# Nanobody variants against a bacterial DUF433 domain-containing protein

Target, a bacterial DUF433 domain-containing protein: MSDLLSRITIDREQNGGRPSIRGMRIRVQDVLDMLAGGATAEEILADFPYLEADDIRASLAYAAAAIGDTAVIAA

Starting nanobody, numbered sequentially along the chain: QWQLVESGGGLVQAGGSLRLSCTASGFSLSGFRVGWYRQTAGNEREWVAFIGIFGGADYADSVKGRFTISRDNAKNTVYLQMNSLKPEDTAVYYCAADDLRRNRESWGQGTPVTVSS

Here is the predicted structure of the unmutated complex.
Amino acid sequence: MSDLLSRITIDREQNGGRPSIRGMRIRVQDVLDMLAGGATAEEILADFPYLEADDIRASLAYAAAAIGDTAVIAA
Amino acid sequence: QWQLVESGGGLVQAGGSLRLSCTASGFSLSGFRVGWYRQTAGNEREWVAFIGIFGGADYADSVKGRFTISRDNAKNTVYLQMNSLKPEDTAVYYCAADDLRRNRESWGQGTPVTVSS
Repeated sequence: MSDLLSRITIDREQNGGRPSIRGMRIRVQDVLDMLAGGATAEEILADFPYLEADDIRASLAYAAAAIGDTAVIAA
Repeated sequence: QWQLVESGGGLVQAGGSLRLSCTASGFSLSGFRVGWYRQTAGNEREWVAFIGIFGGADYADSVKGRFTISRDNAKNTVYLQMNSLKPEDTAVYYCAADDLRRNRESWGQGTPVTVSS
């Protein structure tokens, strides 16, 4: 199994403690907001060179898990 | 050069409401995530709310249900509607525009809010 979800970091002092990508300022929600606005994964990766394809997959996997259980966030 | 200006702060009694504005000049906010933060004397800035490029909102637990963040890209402005205000909401409120593509952020100078009991 890949360590996909290990790409998701939670730091109380960053982004209001919201799930973020590999300790960076960009949140999981920022990626999801762009996808919901119609951006493709390829466009996001081109526009944000510090992101990797698995960061987008990790964002989606995290969101899917969160929908399944409102208390899913283990710190 | 580009600037963010907060406005709408002031003195209000507990239970009251204020609407803060964060207006950009010199650049368009439409490509930016925008956040509101607040700071009391002697403390670090506390995150309050984010609004994403396409309008997805998130709130700190202490304000959820009472505050609403919104954006009007035609007016180049982000708003924070603050309802049911409490004395502990007293702070200087700052907005920040994040250019996540370039990993840059710009801050306003702050607008003071005082909530009296």

All structures and changes in binding described here come from computation, not from measurement.

## 1. R33S

Problem: The binder's R33, in CDR1, forms a salt bridge with target D30 and hydrogen bonds to target N15 and the R25 backbone, but lies near the target's positive R27. What happens with serine?

Solution: Predicted binding is greatly reduced, and no reliable complex emerges. Serine removes the like charge but is probably too short to replace arginine's bonds. The starting design remains the baseline.

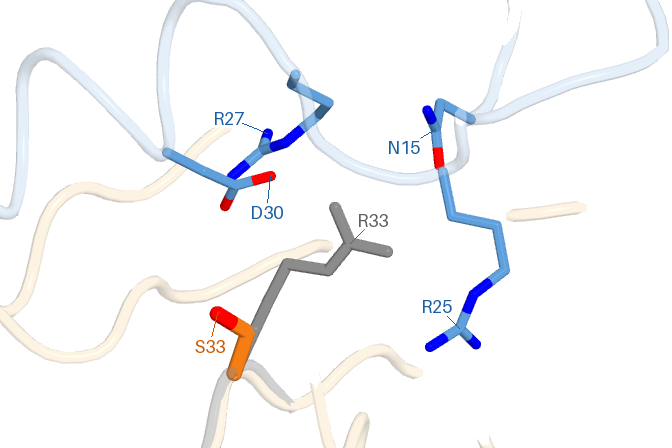
R33S laid onto the baseline pose, with the old side chain gray, the new one orange, and target N15, R25, R27 and D30 blue. These views use one predicted model apiece and draw its polar contacts as dashes; a bond that most other predictions lack is treated as absent in the text.

## 2. R33Y

Problem: How does tyrosine, a larger hydrogen bond donor, fare in place of the binder's R33 against target D30?

Solution: It scores far below the baseline, with an uncertain binding mode. Neither a small nor a large neutral residue serves, suggesting that arginine's charge and reach matter.

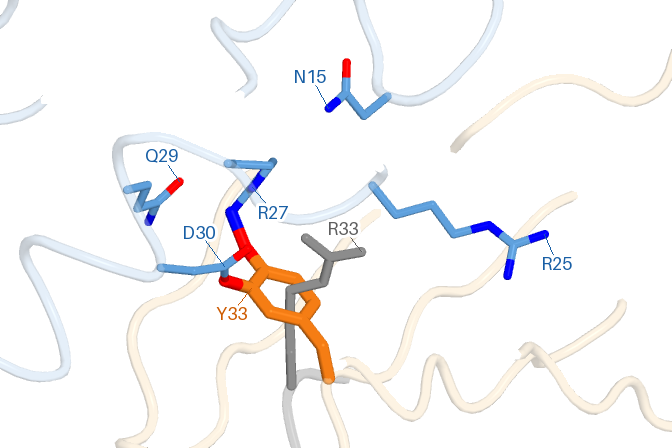
R33Y with target N15, R25, R27, Q29 and D30.

## 3. D58K

Problem: In CDR2, D58 rests against target R18 and forms a salt bridge with it. What does lysine do here?

Solution: The predicted loss is large, and the binder cannot be placed with confidence. Reversing the charge likely turns attraction to R18 into repulsion.

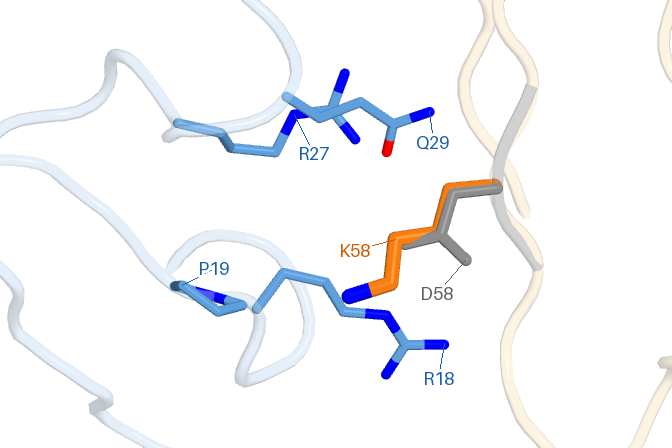
D58K laid onto the baseline pose, with target R18, P19, R27 and Q29.

## 4. F54Y

Problem: F54 in CDR2 lies against the target's helical D33, M34 and G37, with a backbone hydrogen bond to D33. Does adding a hydroxyl matter?

Solution: Predicted binding is essentially unchanged. Tyrosine keeps the same contacts, and its hydroxyl apparently adds nothing. F54 stays.

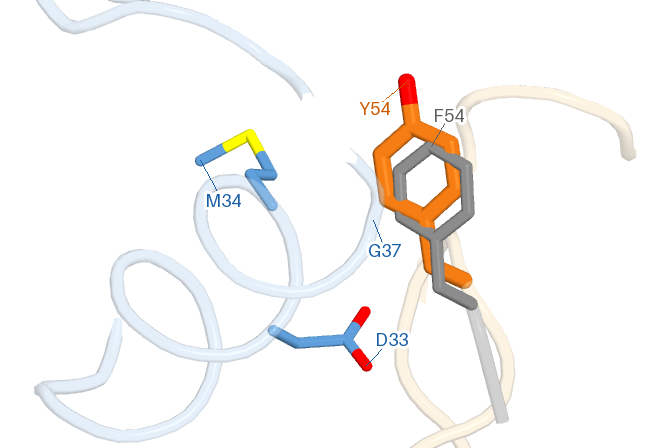
F54Y with target D33, M34 and G37.

## 5. R101H

Problem: R101 in CDR3 pairs with target D47 and leans on target F48. How does histidine compare?

Solution: Predicted affinity is lower. The pose is uncertain, but a shorter, mostly neutral histidine would probably give up the salt bridge.

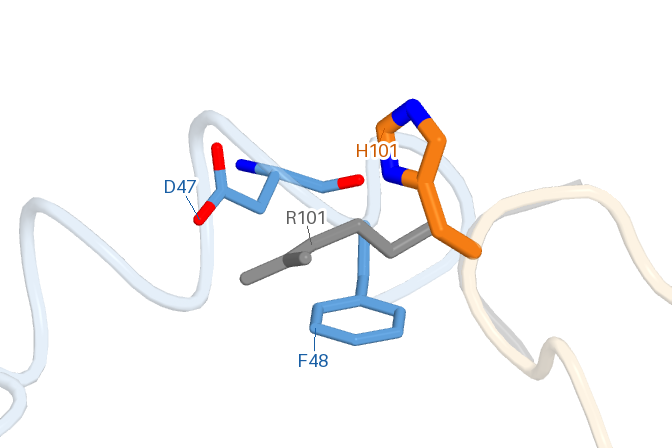
R101H with target D47 and F48.

## 6. E105R

Problem: E105 in CDR3 forms a salt bridge with target R25. What follows from substituting arginine?

Solution: There is a large predicted gain, and this variant becomes the baseline. R105 puts a like charge near R25, which loses its salt bridge to binder D98 and its backbone hydrogen bond with binder R104. Meanwhile, binder L100 settles against R25, and binder I53 against target M34. The rearranged packing may outweigh the lost charge pairs.

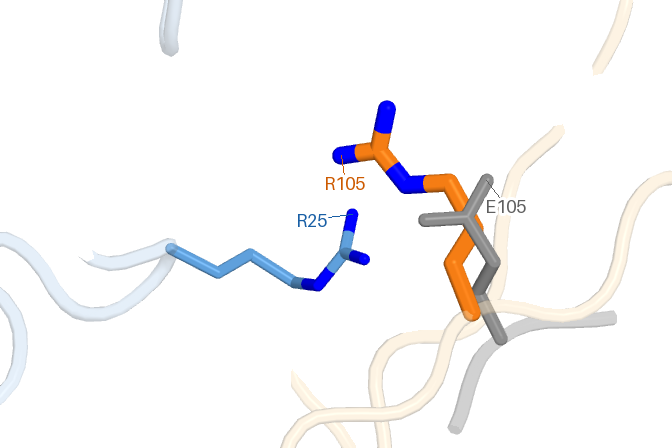
E105R with target R25.

## 7. Y59V

Problem: Y59 in CDR2 meets target R18 through a backbone hydrogen bond. Does a change to valine register?

Solution: Predicted binding is improved, so Y59V joins E105R in the baseline. The backbone bond persists, framework D61 gains a salt bridge to R18, and binder N103 gains a backbone bond to target R25. Other contacts go, including binder I53 on target M34 and binder D58 with target R27. The benefit is probably indirect, through a shift in how the binder sits.

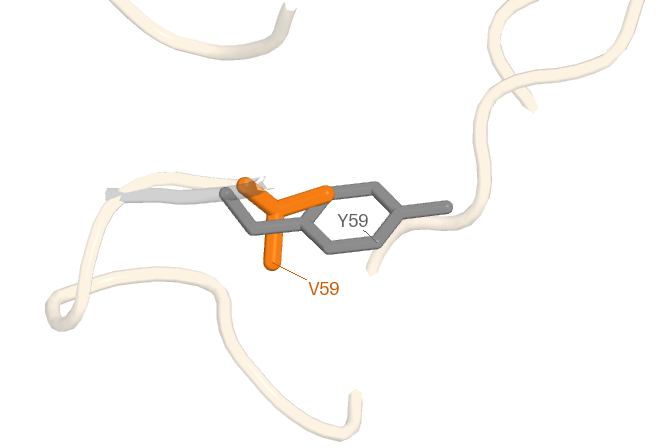
Y59V, with no target residue close enough to be drawn.

## 8. R105E

Problem: The binder's R105 sits near the like charge of target R25. With V59 in place, what does restoring glutamate do?

Solution: The variant scores far below the baseline. Binder E105 and D98 both pair with R25 again, while L100 loses its packing there. Binder I53 regains target M34, so that contact seems unlikely to explain arginine's advantage.

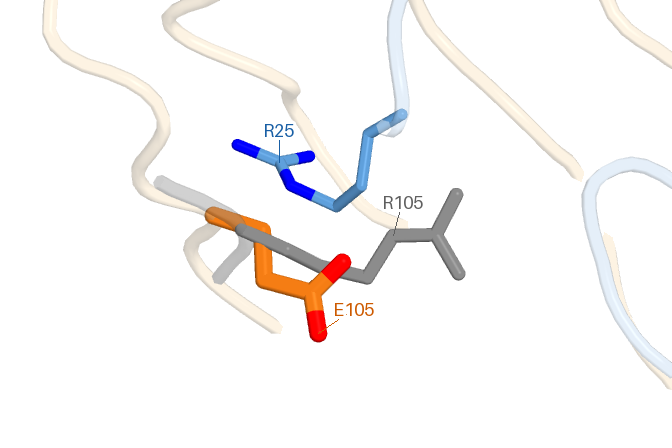
R105E with target R25.

## 9. F54T

Problem: The binder's F54 covers target D33, M34 and G37. What if small, polar threonine replaces the ring?

Solution: Predicted affinity is about the same, and F54 is kept. Threonine only grazes D33, and binder I53 and G56 lose their backbone bonds to it, while binder D58 gains a salt bridge to target R27. The ring appears dispensable, perhaps because that bridge compensates.

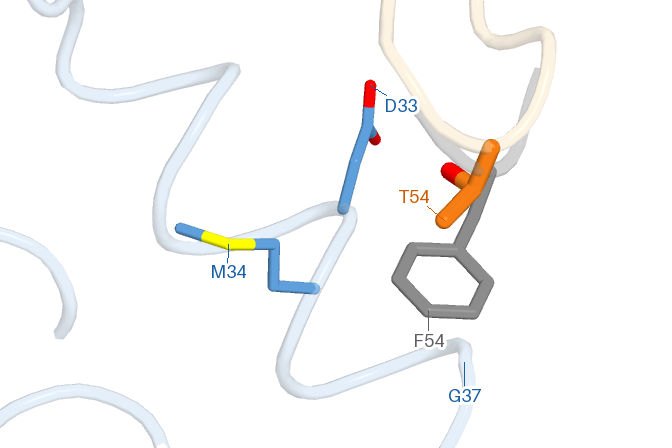
F54T with target D33, M34 and G37.

## 10. R105Y

Problem: Suppose the binder's R105, beside target R25, becomes a bulky but neutral tyrosine. Where does the variant land?

Solution: It scores far below the baseline. Tyrosine lies against R25, and binder L100 gains contact with target F48. As with glutamate, binder D98 pairs with R25 and L100 no longer rests on it. Bulk alone seems unable to replace arginine.

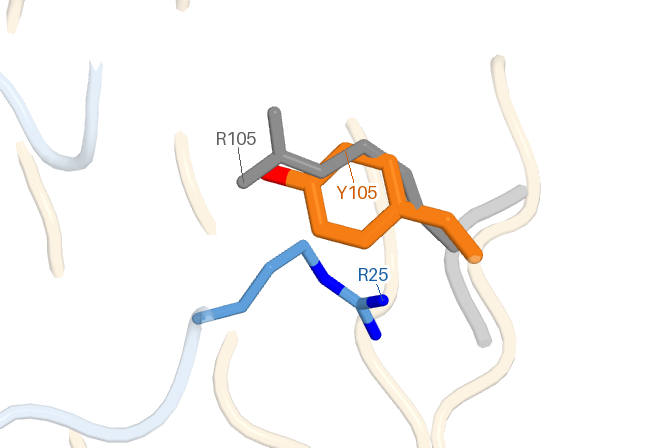
R105Y with target R25.

## 11. L100W

Problem: L100 in CDR3 nestles among target R25, I26 and D30, with a backbone hydrogen bond to target Y50. What does a larger hydrophobic residue, tryptophan, bring?

Solution: It brings a large predicted loss, with no dependable pose. The space that holds leucine may be too tight for a rigid indole.

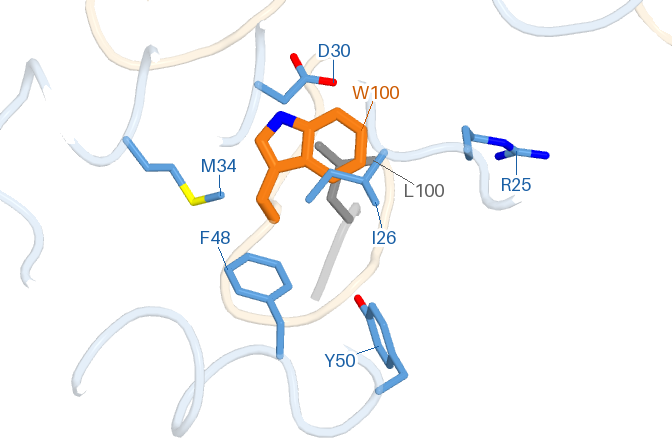
L100W with target R25, I26, D30, M34, F48 and Y50.

## 12. F54R

Problem: The binder's F54 touches the acidic target D33 as well as M34 and G37. How does arginine fare there?

Solution: Predicted affinity is much lower. R54 still touches D33 and G37, but forms no salt bridge and leaves M34, while binder R101 loses its packing against target D47. Threonine also gives up M34 without penalty, so the added charge may be responsible, though the contacts do not settle it.

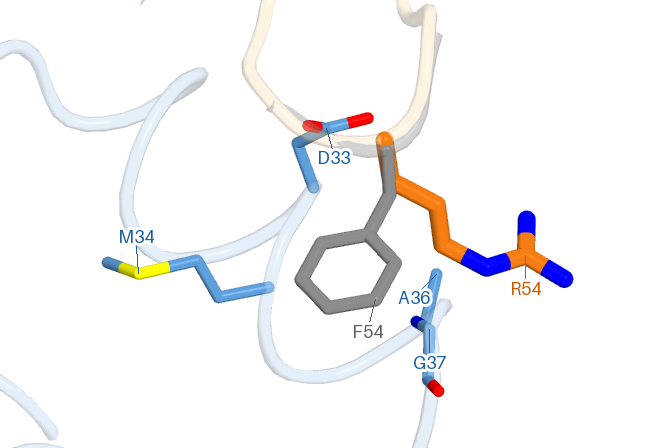
F54R with target D33, M34, A36 and G37.

## 13. N103D

Problem: N103 in CDR3 hydrogen bonds to target R25 through both backbone and side chain. What does the similarly sized, negative aspartate change?

Solution: Predicted binding holds roughly level, so N103 stays. D103 keeps the backbone bond and forms a salt bridge with R25, and binder I53 regains target M34. On an exposed arginine, a charge pair may be worth little more than a hydrogen bond.

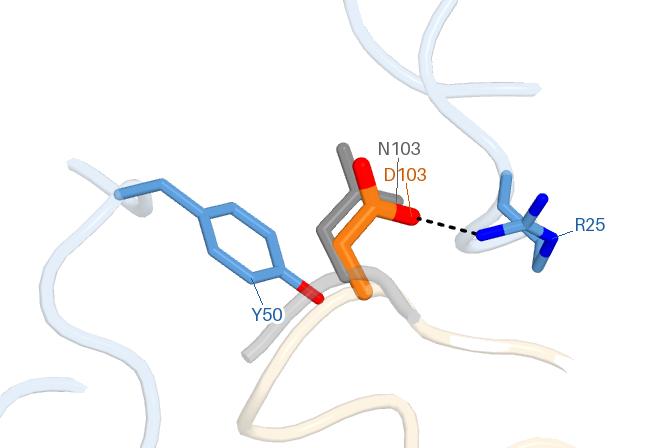
N103D with target R25 and Y50.

## 14. N103E

Problem: And if the binder's N103, with its bonds to target R25, becomes the longer glutamate?

Solution: This substitution is expected to hurt. E103 keeps the backbone bond, pairs with R25 and also touches target Y50. Since aspartate is tolerated, the extra length and flexibility are likelier causes than the charge.

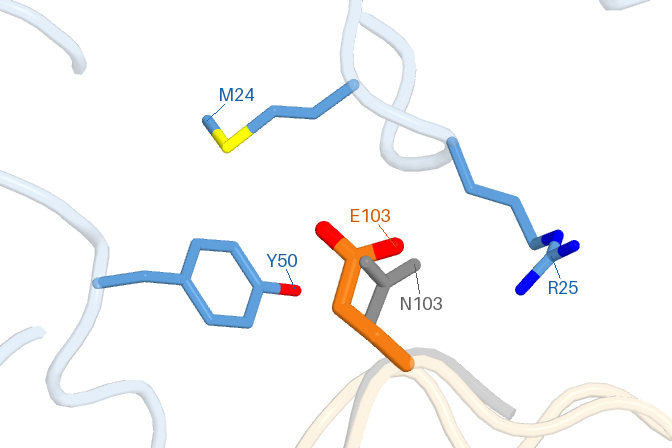
N103E with target M24, R25 and Y50.

## 15. R105D

Problem: What happens when a short acid, aspartate, replaces the binder's R105 next to target R25?

Solution: Predicted binding is sharply reduced. D105 touches R25 and forms a salt bridge with it, binder D98 pairs with R25 too, and L100 again loses that contact. Glutamate, tyrosine and aspartate share this pattern at D98 and L100, suggesting that R105 helps steer R25 toward the leucine.

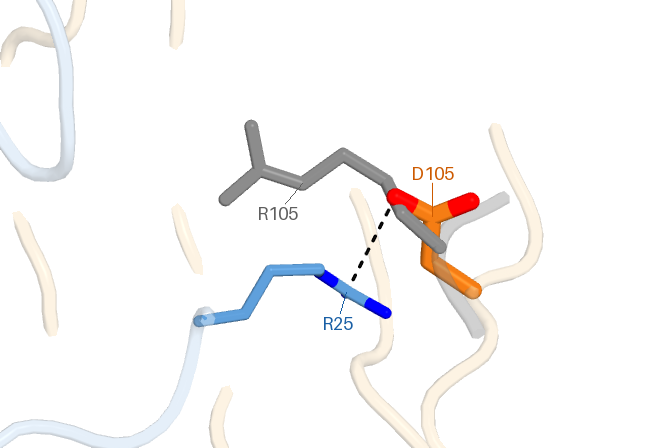
R105D with target R25.

## 16. G55P

Problem: G55 in CDR2 makes only glancing contact with target D33. What is the effect of stiffening the loop with proline?

Solution: The predicted loss is large, and the binder's placement becomes uncertain. Glycine permits backbone angles that proline forbids, so the substitution may distort the loop facing D33.

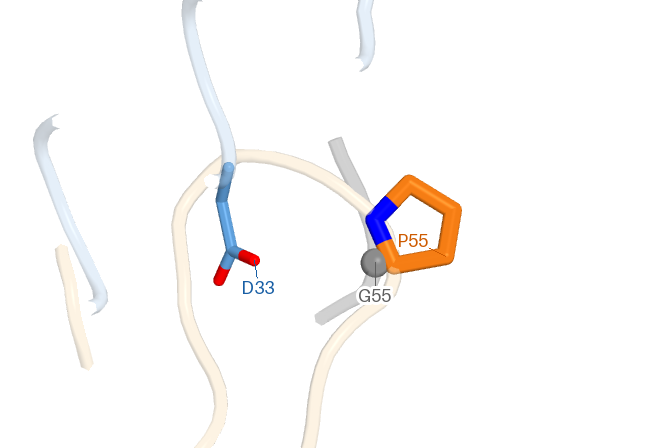
G55P with target D33.

## 17. G56R

Problem: G56 in CDR2 makes a backbone hydrogen bond to target D33. What does an arginine side chain do beside that acid?

Solution: The variant scores far below the baseline. R56 forms a salt bridge with D33 and touches target Q29, but among other shifts, binder I53 loses its backbone bond to D33 and binder R33 its packing on target D30. Making room for the side chain probably unsettles a close fit.

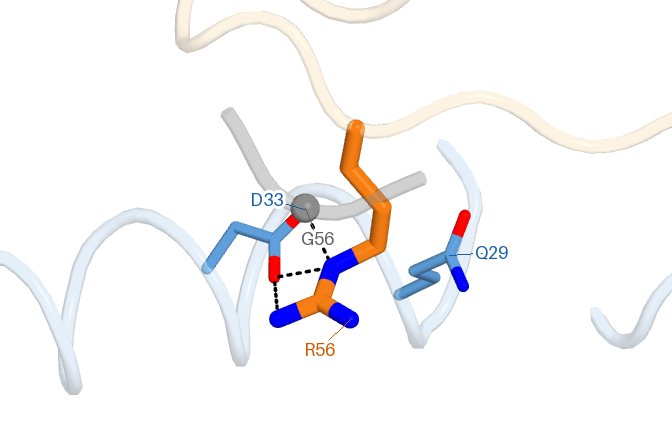
G56R with target Q29 and D33.

## The final design

The best variant carries Y59V and E105R: QWQLVESGGGLVQAGGSLRLSCTASGFSLSGFRVGWYRQTAGNEREWVAFIGIFGGADVADSVKGRFTISRDNAKNTVYLQMNSLKPEDTAVYYCAADDLRRNRRSWGQGTPVTVSS

It scores far above the starting design, and its interface is predicted with moderate confidence.

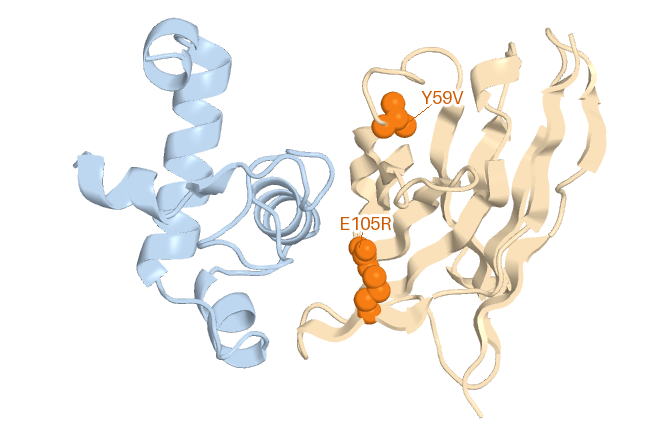
The final complex, with the target pale blue, the binder pale orange, and the substituted V59 and R105 side chains as orange spheres.

## What this target wants

The predictions favor keeping the binder's R33 against target D30, D58 against target R18, and R101 against target D47. They favor leucine at binder position 100 and arginine at 105, a combination that accompanies packing against target R25. In CDR2, they prefer valine to tyrosine at 59, and glycines at 55 and 56, where the backbone approaches target D33.

Binder position 54 accepts phenylalanine, tyrosine or threonine, and 103 accepts asparagine or aspartate. The predictions argue against arginine at 54 or 56, proline at 55, lysine at 58, tryptophan at 100, glutamate at 103, and an acid or tyrosine at 105. An extra modelled salt bridge is a poor guide on its own, since the surrounding fit appears to matter more.